# Reading a nanobody interface on a Streptomyces subtilisin inhibitor domain

The starting design is a 117-residue nanobody, modelled with its three binding loops (CDRs) against a subtilisin inhibitor domain-containing protein from Streptomyces laurentii. Nothing here has been tested at the bench: all structures and effects on binding are computed.

Target sequence: MTLFSSPRTALSRLLLPAAALLLTVPAAPAHASGNWVQATVTDATGGSTTARLTCSPPQGHPHAAEACKQLAAVQGQISAIPADTSVSCGAVYDPVTASASGVWDGHRITYKKTFSNACLMRASTRAVFALDA

Starting nanobody: DVQLVESGGGVVQPGGSLRLSCVASGYTSSIVSMGWYRQAPGKEREKVAHILRNGNTRYADSAKGRFTISRDESKNTVYLQMNSLRPEDTAAYYCRAVTSPGFTPYWGQGTLVTVSS

A model of the two together, with the target as the first chain:
């Protein structure tokens, strides 16, 4: 038995400094200089929400992984994202303006379009302008 | 699902030309984009050229002016015309398609291009 055979030794627990070794090697921040998009949605009152999306790794956006995947499918060309035809939008007129600037695989992204409402914007641009939390 | 079959690879002398083909089959109406990647021995796979469903094309800097991507919509086929080939173009060339709504990538098995020095 036992008592001491367990090196419960709190002392072997002191080897938990191995975790400190993990803390001394923070990974260098992944550099996302290649692919990024700053997306802005402006409502009818002039209020706006902005997110700075990076994709290596996906971050800075409420739906970063999904938006990066959709942008990658069209080589960053937001106007070429296939609309979500499964979404039914009402006829409420509450215009929003989606605008973006950025870089994708060395190509400049520029986008601006006003939609009759946010539902139409989300159906047309999927996750890229889904900036609501 | 989508299946991709590449063809047209081979051995050419520097300055020569090859035309690669990629035939897509299966649920091809879901394809958002198609393109070519390549991987040389000991190197990472890199983009070469892409064509979107709307016809827009993009090229890697190494391909601009020498390679042309095109599509025959009636045959679900994408081509890569490679002119002025150089030894550094030696690689396995892979066709890639991305489908909606999941934005899922599909790959062909590749076709080998060798440019003799």
């Amino acid at each position: 038995m036992t008592l001491f055979s367990s090196p419960r030794t709190a002392l072997s627990r002191l080897l938990l400094p191995a975790a400190a070794l993990l803390l001394t090697v923070p990974a260098a921040p992944a550099h996302a200089s290649g692919n990024w998009v700053q997306a802005t949605v402006t409502d009818a009152t002039g209020g706006s929400t902005t997110a700075r999306l990076t994709c290596s790794p996906p971050q800075g956006h409420p739906h970063a992984a999904e938006a990066c995947k959709q942008l990658a499918a069209v080589q960053g060309q937001i106007s070429a994202i296939p609309a979500d035809t499964s979404v039914s939008c009402g006829a409420v007129y509450d215009p929003v303006t989606a605008s973006a600037s950025g870089v994708w695989d060395g190509h400049r992204i520029t986008y601006k379009k006003t939609f009759s409402n946010a539902c139409l914007m989300r159906a047309s641009t999927r996750a890229v302008f889904a900036l609501d939390a | 699902d989508v299946q991709l079959v590449e063809s047209g690879g081979g051995v050419v002398q520097p300055g020569g030309s090859l035309r690669l083909s990629c035939v897509a089959s299966g649920y091809t109406s879901s394809i958002v984009s198609m393109g070519w990647y390549r991987q040389a021995p000991g190197k990472e796979r890199e983009k070469v050229a892409h064509i979107l469903r709307n016809g827009n094309t993009r090229y890697a800097d190494s391909a601009k002016g020498r390679f042309t991507i095109s599509r025959d919509e009636s045959k679900n086929t994408v081509y890569l015309q490679m002119n002025s080939l150089r030894p550094e173009d030696t690689a396995a060339y892979y066709c890639r398609a991305v489908t909606s709504p999941g934005f899922t990538p599909y790959w062909g098995q590749g076709t080998l291009v060798t440019v003799s020095s």

Numbering runs sequentially along each chain, not by an antibody scheme. In CDR1, Val32 rests on target Pro82, and Ser33 hydrogen-bonds to the backbone of target Ala73. In CDR2, His50, Leu52, Asn56 and Arg58 meet the target's Val74, Gln75, Gln77 and His107.

In CDR3, Val98 touches target Ala73, the Gly102 backbone bonds to target Lys69, and Phe103 spans the target's Lys69, Gln70, Ala73, Pro82 and Arg126. Framework Lys47 forms a salt bridge with target Asp105.

Each design makes substitutions in the parent, meaning the best nanobody so far, and is compared with it.

## 1. His50Ser

Is His50Ser, in CDR2, predicted to improve or worsen binding?

Result: Improve it. Histidine only packs against target Gln75, whereas serine hydrogen-bonds to it through both side chain and backbone. Binder Leu52 also gains contact with Gln75. A small hydroxyl group seems to suit this polar neighbour, and the design becomes the parent.

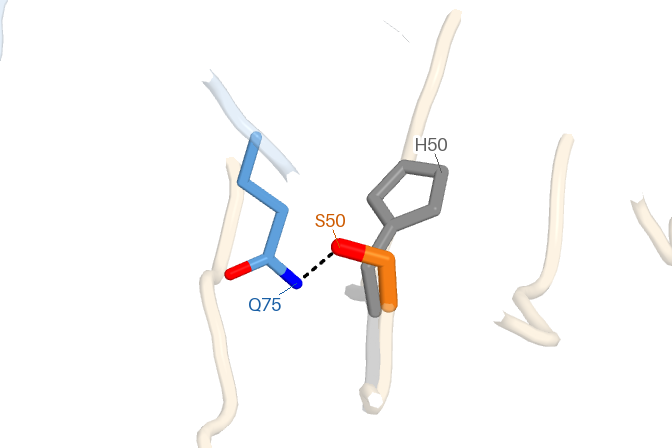
His50Ser beside target Gln75, with the old side chain gray, the new one orange and target residues blue. Throughout, dashed lines are the polar contacts of just the one model drawn; the text goes by what most predictions agree on, which may be fewer bonds.

## 2. Asn54Asp, Arg58Met, Pro101Ala and Phe103Tyr

Does predicted binding get worse or better with Asn54Asp and Arg58Met in CDR2, plus Pro101Ala and Phe103Tyr in CDR3?

Result: Far worse, and the nanobody cannot be placed reliably. In the parent, Asn54 and Pro101 only graze the target, while Arg58 lies on target Gln75 and His107 and Phe103 covers a broad patch. Altering the latter pair may matter most, but no substitution is isolated.

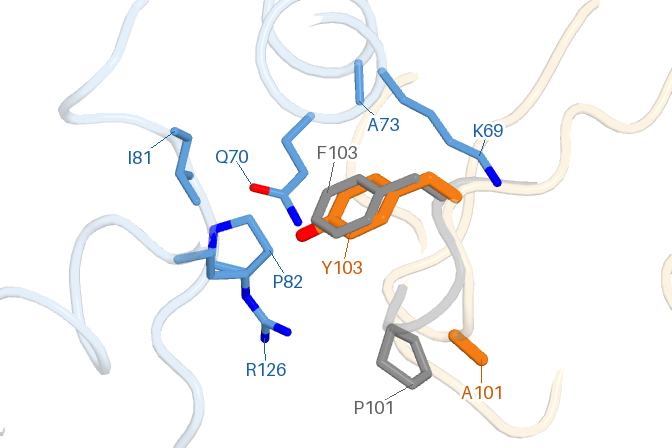
Phe103Tyr and Pro101Ala, overlaid on the parent's pose near target Lys69, Gln70, Ala73, Pro82 and Arg126.

## 3. Val32Leu, Arg58Lys and Pro101Ile

Are Val32Leu, Arg58Lys and Pro101Ile, one in each CDR, expected to strengthen or weaken the complex?

Result: Weaken it greatly, leaving no dependable pose. Leucine adds bulk where valine meets target Pro82, lysine keeps arginine's charge without its flat tip, and isoleucine frees a backbone that proline restrains. Any of these could contribute.

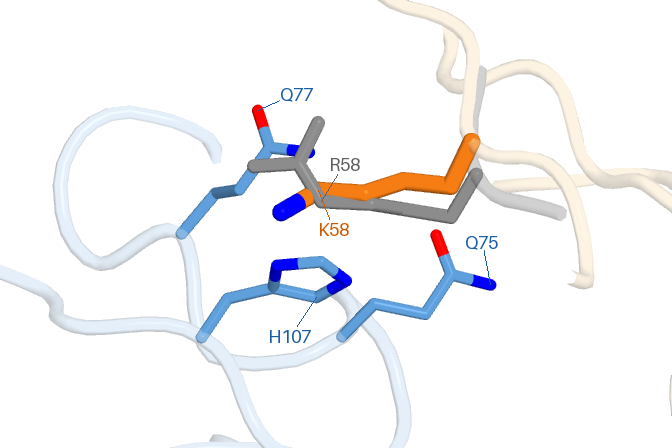
Arg58Lys near target Gln75, Gln77 and His107.

## 4. Leu52Met

Should Leu52Met, in CDR2, improve or worsen modelled binding?

Result: Worsen it sharply, with the binding position now uncertain. Leucine nestles against target Val74, Gln75 and Gln77. Methionine is also hydrophobic, but longer, unbranched and more flexible, which suggests that shape matters here.

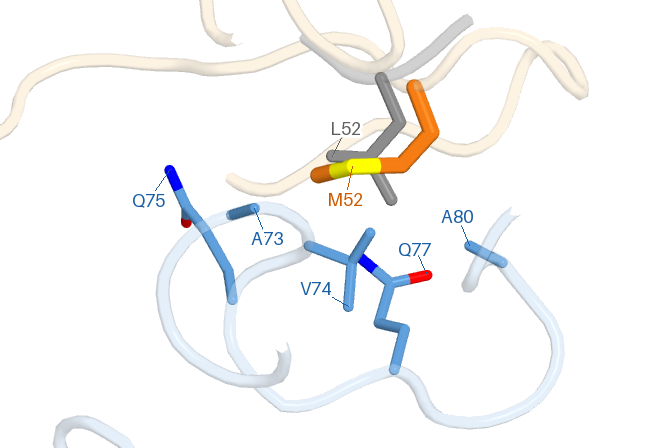
Leu52Met among target Ala73, Val74, Gln75, Gln77 and Ala80.

## 5. Ser50Leu

Is binding predicted to be worse or better with Ser50Leu in CDR2?

Result: Worse. Leucine packs on target Gln75, but the serine's hydrogen bonds disappear, as does binder Leu52's contact with that glutamine. Like the original histidine, a larger residue that merely packs seems less suitable, so serine stays.

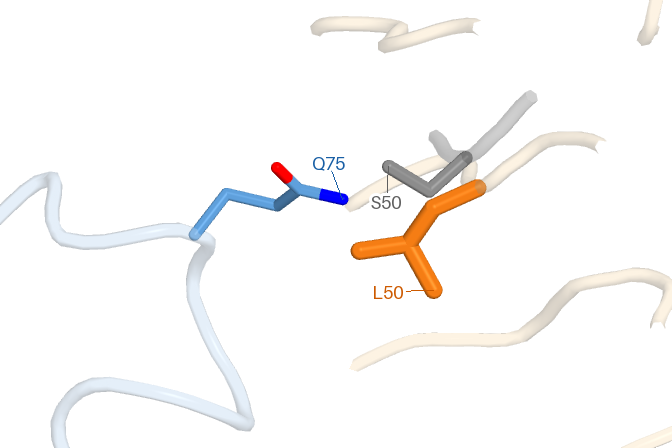
Ser50Leu beside target Gln75.

## 6. Ser100Arg

Does Ser100Arg, in CDR3, strengthen or weaken the computed complex?

Result: It weakens it severely, and no convincing pose emerges. Serine only brushes target Pro82. Arginine's positive charge may be unwelcome near that nonpolar ring and target Arg126, though no contacts are available to confirm this.

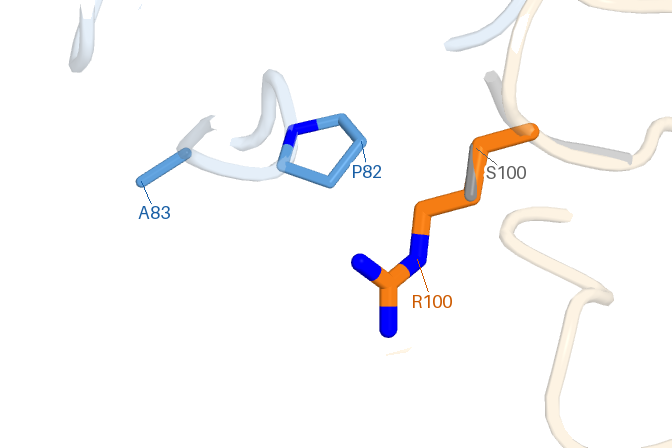
Ser100Arg, overlaid on the parent's pose near target Pro82 and Ala83.

## 7. Leu52Gln, Asn56Arg, Arg58Thr and Phe103Met

Do Leu52Gln, Asn56Arg and Arg58Thr in CDR2, with Phe103Met in CDR3, improve or worsen predicted binding?

Result: They worsen it greatly, and the pose is unresolved. The design gives up the leucine on target Val74, the asparagine bonded to target Gln77, the arginine on target His107 and the ring along the target helix. Their separate costs are unknown.

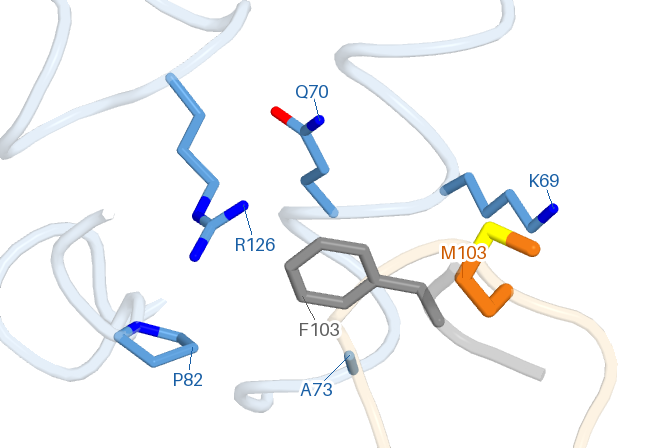
Phe103Met, overlaid on the parent's pose near target Lys69, Gln70, Ala73, Pro82 and Arg126.

## 8. Pro101Ser

Would you expect modelled binding to get worse or better with Pro101Ser in CDR3?

Result: Most likely neither. Proline has only a glancing contact with target Arg126, and serine has no lasting contact. Elsewhere, binder Arg58 gains a hydrogen bond to target Gln75 as Ser50 loses one. Position 101 appears peripheral, and the parent is kept.

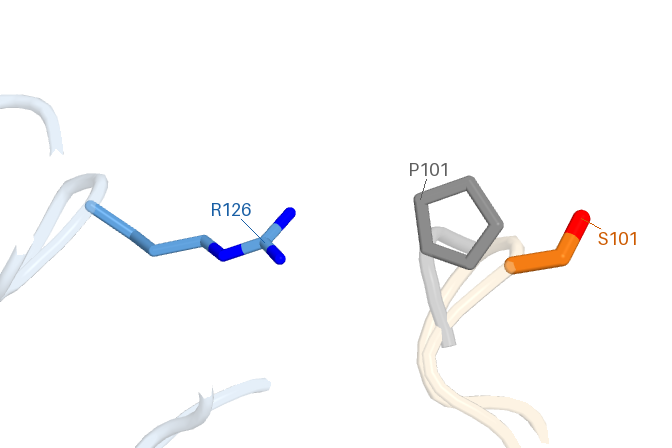
Pro101Ser near target Arg126.

## 9. Leu52Phe, Arg58Phe and Phe103Leu

Are Leu52Phe and Arg58Phe in CDR2, with Phe103Leu in CDR3, predicted to strengthen or weaken the complex?

Result: Weaken it greatly, with no trustworthy placement. Rigid rings may crowd the surface around target Gln75, while leucine offers less area than phenylalanine to the patch around target Ala73. The combination cannot distinguish these possibilities.

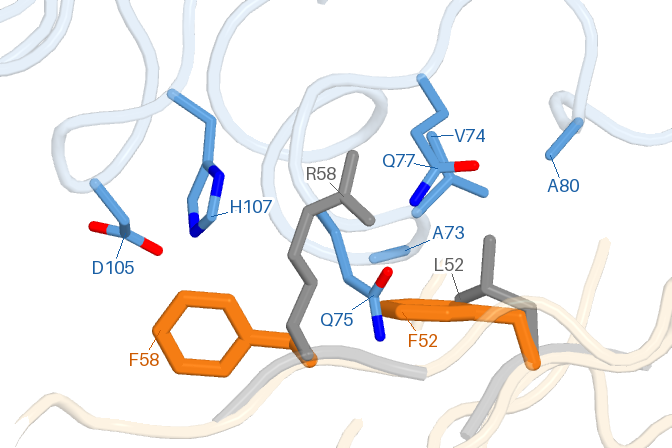
Leu52Phe and Arg58Phe, overlaid on the parent's pose near target Val74, Gln75, Gln77 and His107.

## 10. Ser50Arg, Pro101Phe and Gly102Leu

Do Ser50Arg in CDR2, and Pro101Phe and Gly102Leu in CDR3, improve or worsen computed binding?

Result: They worsen it markedly, and the nanobody finds no clear pose. All three add bulk. Arginine replaces the serine bonded to target Gln75, and leucine may distort the glycine backbone that bonds to target Lys69, but neither can be singled out.

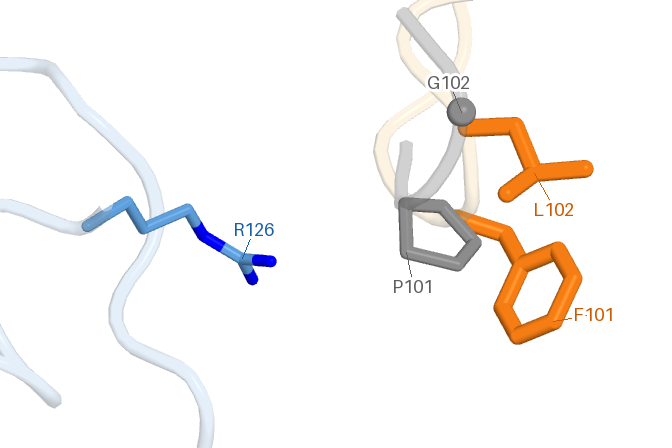
Gly102Leu and Pro101Phe, overlaid on the parent's pose near target Arg126.

## 11. Val32Met

Does predicted binding get worse or better with Val32Met in CDR1?

Result: Worse. Methionine keeps valine's contact with target Pro82 and also reaches target Ala73, so the contacts do not explain the decline. Compact valine may simply fit with less strain, and it stays.

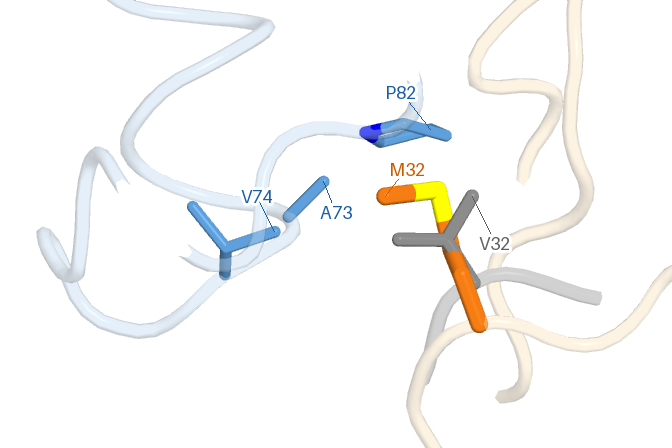
Val32Met beside target Ala73, Val74 and Pro82.

## 12. Phe103Ile

Is Phe103Ile, in CDR3, expected to strengthen or weaken the complex?

Result: Weaken it drastically, leaving the pose in doubt. The parent's ring stretches from target Lys69, Gln70 and Ala73 to Pro82 and Arg126. Isoleucine is hydrophobic too, but probably too short and branched to cover that surface.

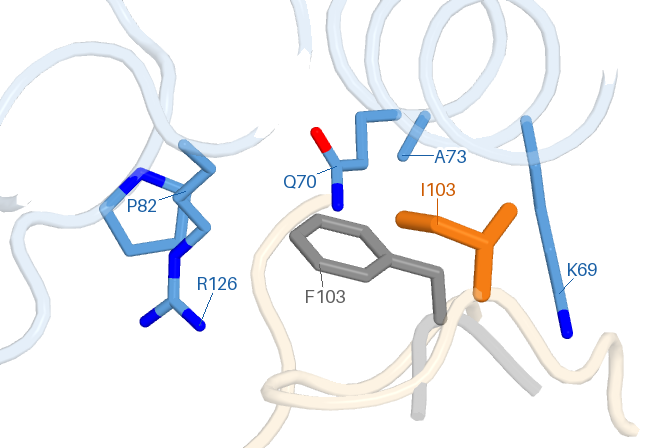
Phe103Ile, overlaid on the parent's pose near target Lys69, Gln70, Ala73, Pro82 and Arg126.

## 13. Arg53Trp

Is Arg53Trp, in CDR2, predicted to improve or worsen binding?

Result: Improve it. Arginine makes no lasting contact, while tryptophan packs on target Ala80 and hydrogen-bonds to its backbone. An indole offers both a nonpolar face and an NH donor, which plausibly explains the gain.

Nearby, binder Arg58 gains a bond to the target's Gln75 backbone and packs on Gln77, while Ser50 loses its backbone bond and Leu52 its contact with Gln75. This design becomes the parent.

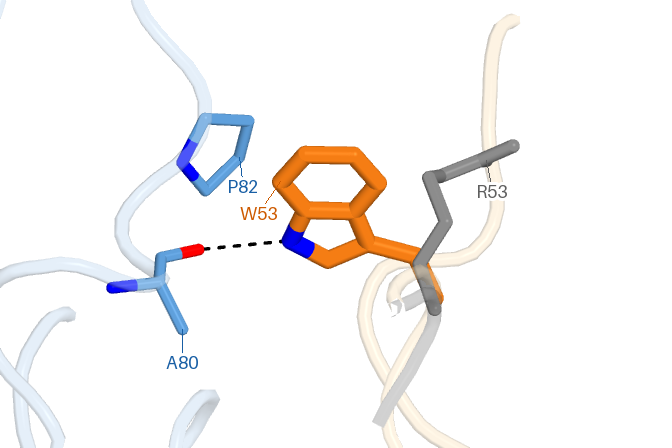
Arg53Trp beside target Ala80 and Pro82.

## 14. Ser100Phe

Is modelled binding worse or better with Ser100Phe in CDR3?

Result: Most likely neither. Phenylalanine turns serine's faint touch on target Pro82 into real packing, without an evident benefit. Bulk itself is apparently tolerated here, but the parent is unchanged.

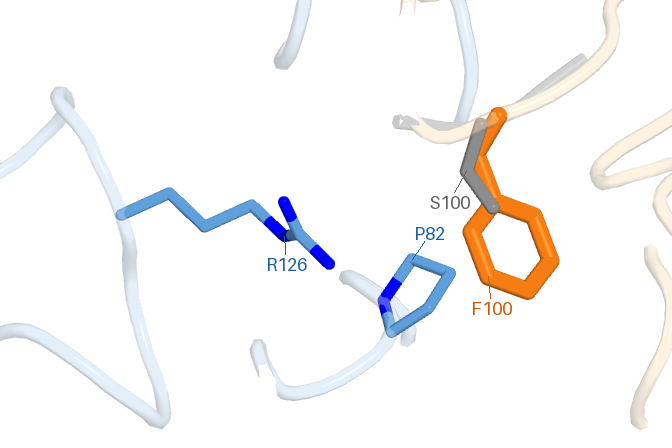
Ser100Phe near target Pro82 and Arg126.

## 15. Ser33Thr, Arg58Ile, Ser100Phe and Pro105Tyr

Do Ser33Thr in CDR1, Arg58Ile in CDR2, and Ser100Phe and Pro105Tyr in CDR3 strengthen or weaken the predicted complex?

Result: They strengthen it. Threonine preserves the hydrogen bond to the backbone of target Ala73. Isoleucine packs on target Gln75 and Gln77, giving up arginine's backbone bond and its contact with target His107, while binder Lys47 gains a bond to Gln75.

Phe100 now spreads over target Gln70, Ala73, Ile81, Pro82 and Arg126, taking over the last two from binder Phe103. Tyr105 skims target Ala72 and Ala73, where proline had no stable contact. Since Ser100Phe alone is neutral, its wider reach seems to depend on its companions. No substitution earns sole credit, and all four pass into the new parent.

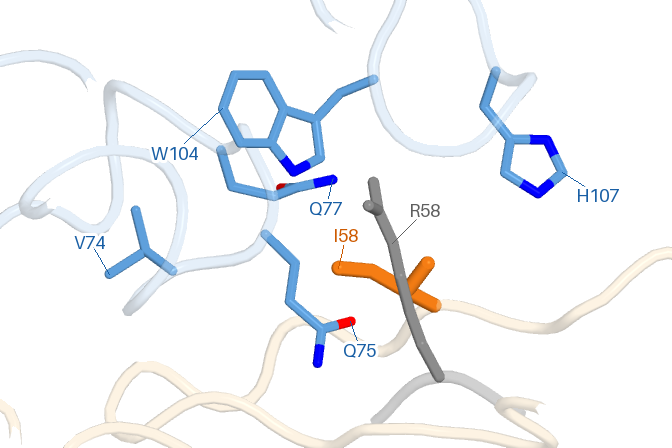
Arg58Ile near target Val74, Gln75, Gln77 and His107.

## 16. Val32Leu, Thr33Val, Phe100Ile and Tyr105Ala

Should Val32Leu and Thr33Val in CDR1, with Phe100Ile and Tyr105Ala in CDR3, improve or worsen computed binding?

Result: Worsen it greatly. Val33 lacks the hydroxyl that bonds to target Ala73, and binder positions 32, 98, 100 and 105 all lose touch with that alanine. Ile100 retains only target Pro82.

Binder Gly102 regains its bond to target Lys69, and Phe103 returns to target Arg126, apparently without compensating. The thinner coverage of Ala73 is a plausible shared cause.

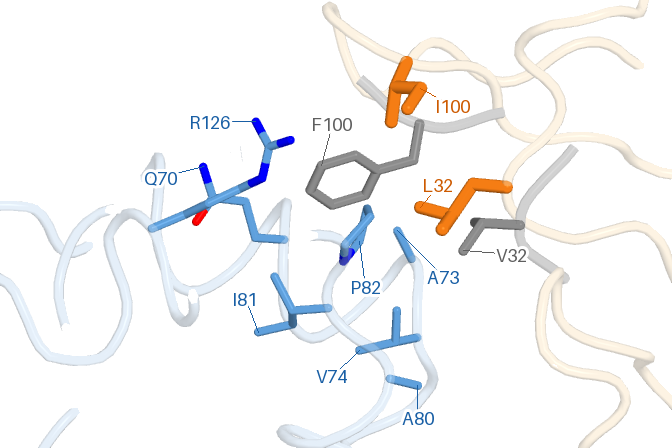
Val32Leu and Phe100Ile near target Gln70, Ala73, Val74, Ile81, Pro82 and Arg126.

## 17. Asn54Ile, Thr99Asp and Pro101Ser

Does predicted binding get worse or better with Asn54Ile in CDR2, plus Thr99Asp and Pro101Ser in CDR3?

Result: Better, most likely. Position 54 packs on target Ala80 before and after, and isoleucine may suit that methyl group better than a polar amide does. Positions 99 and 101 make no persistent contact in either design, so the contacts leave the cause open. All three substitutions enter the new parent.

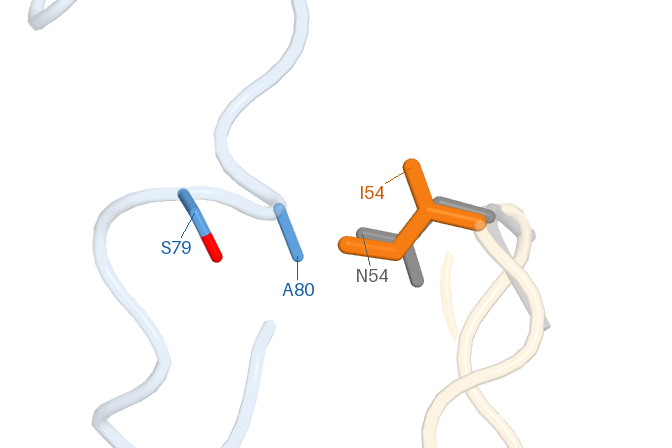
Asn54Ile beside target Ser79 and Ala80.

## 18. Phe103Thr

Does Phe103Thr, in CDR3, strengthen or weaken the modelled complex?

Result: It weakens it. Phenylalanine lies along target Lys69, Gln70 and Ala73, but threonine reaches only Lys69. As with isoleucine, a short branched side chain seems unable to replace the ring, so Phe103 stays.

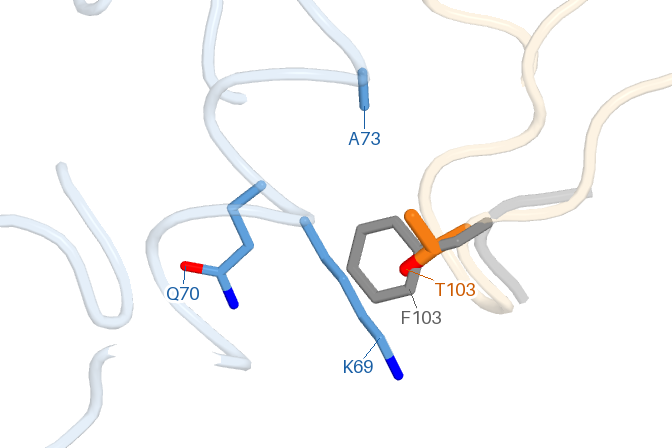
Phe103Thr beside target Lys69, Gln70 and Ala73.

## What this target wants from a binder

Design 17 is the best overall, with a confidently modelled interface and far better predicted binding than the start. It carries Ser33Thr, His50Ser, Arg53Trp, Asn54Ile, Arg58Ile, Thr99Asp, Ser100Phe, Pro101Ser and Pro105Tyr.

Final nanobody: DVQLVESGGGVVQPGGSLRLSCVASGYTSSIVTMGWYRQAPGKEREKVASILWIGNTIYADSAKGRFTISRDESKNTVYLQMNSLRPEDTAAYYCRAVDFSGFTYYWGQGTLVTVSS

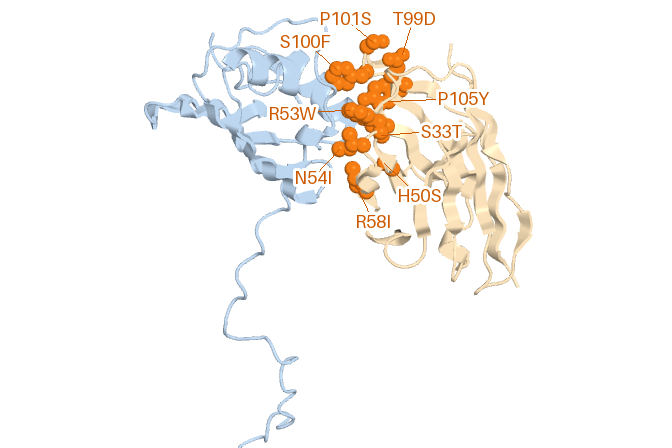
The final complex, with the target pale blue, the nanobody pale orange and side chains that differ from the start as orange spheres.

Around the target's Ala73 helix and nearby Pro82, the predictions favor broad aromatic coverage from binder Phe103 and, in the right company, Phe100. Compact valines at 32 and 98 complete the packing, and a hydroxyl at 33 bonds to the Ala73 backbone.

At the target's Gln75 loop, they favor a small hydrogen-bonding serine at binder position 50, with Leu52 against target Val74 and Gln77. Ile58 packs alongside, and Lys47 pairs with target Asp105. Target Ala80 suits Trp53, which both contacts the region and bonds to its backbone, and it accepts Ile54. Binder positions 99 and 101 stay outside the final interface.

The predictions argue against methionine at binder positions 32 or 52, larger residues that merely pack at 50, arginine at 100 and short branched side chains at 103. Shape and well-placed hydrogen bonds appear to matter more than hydrophobicity or extra contact alone.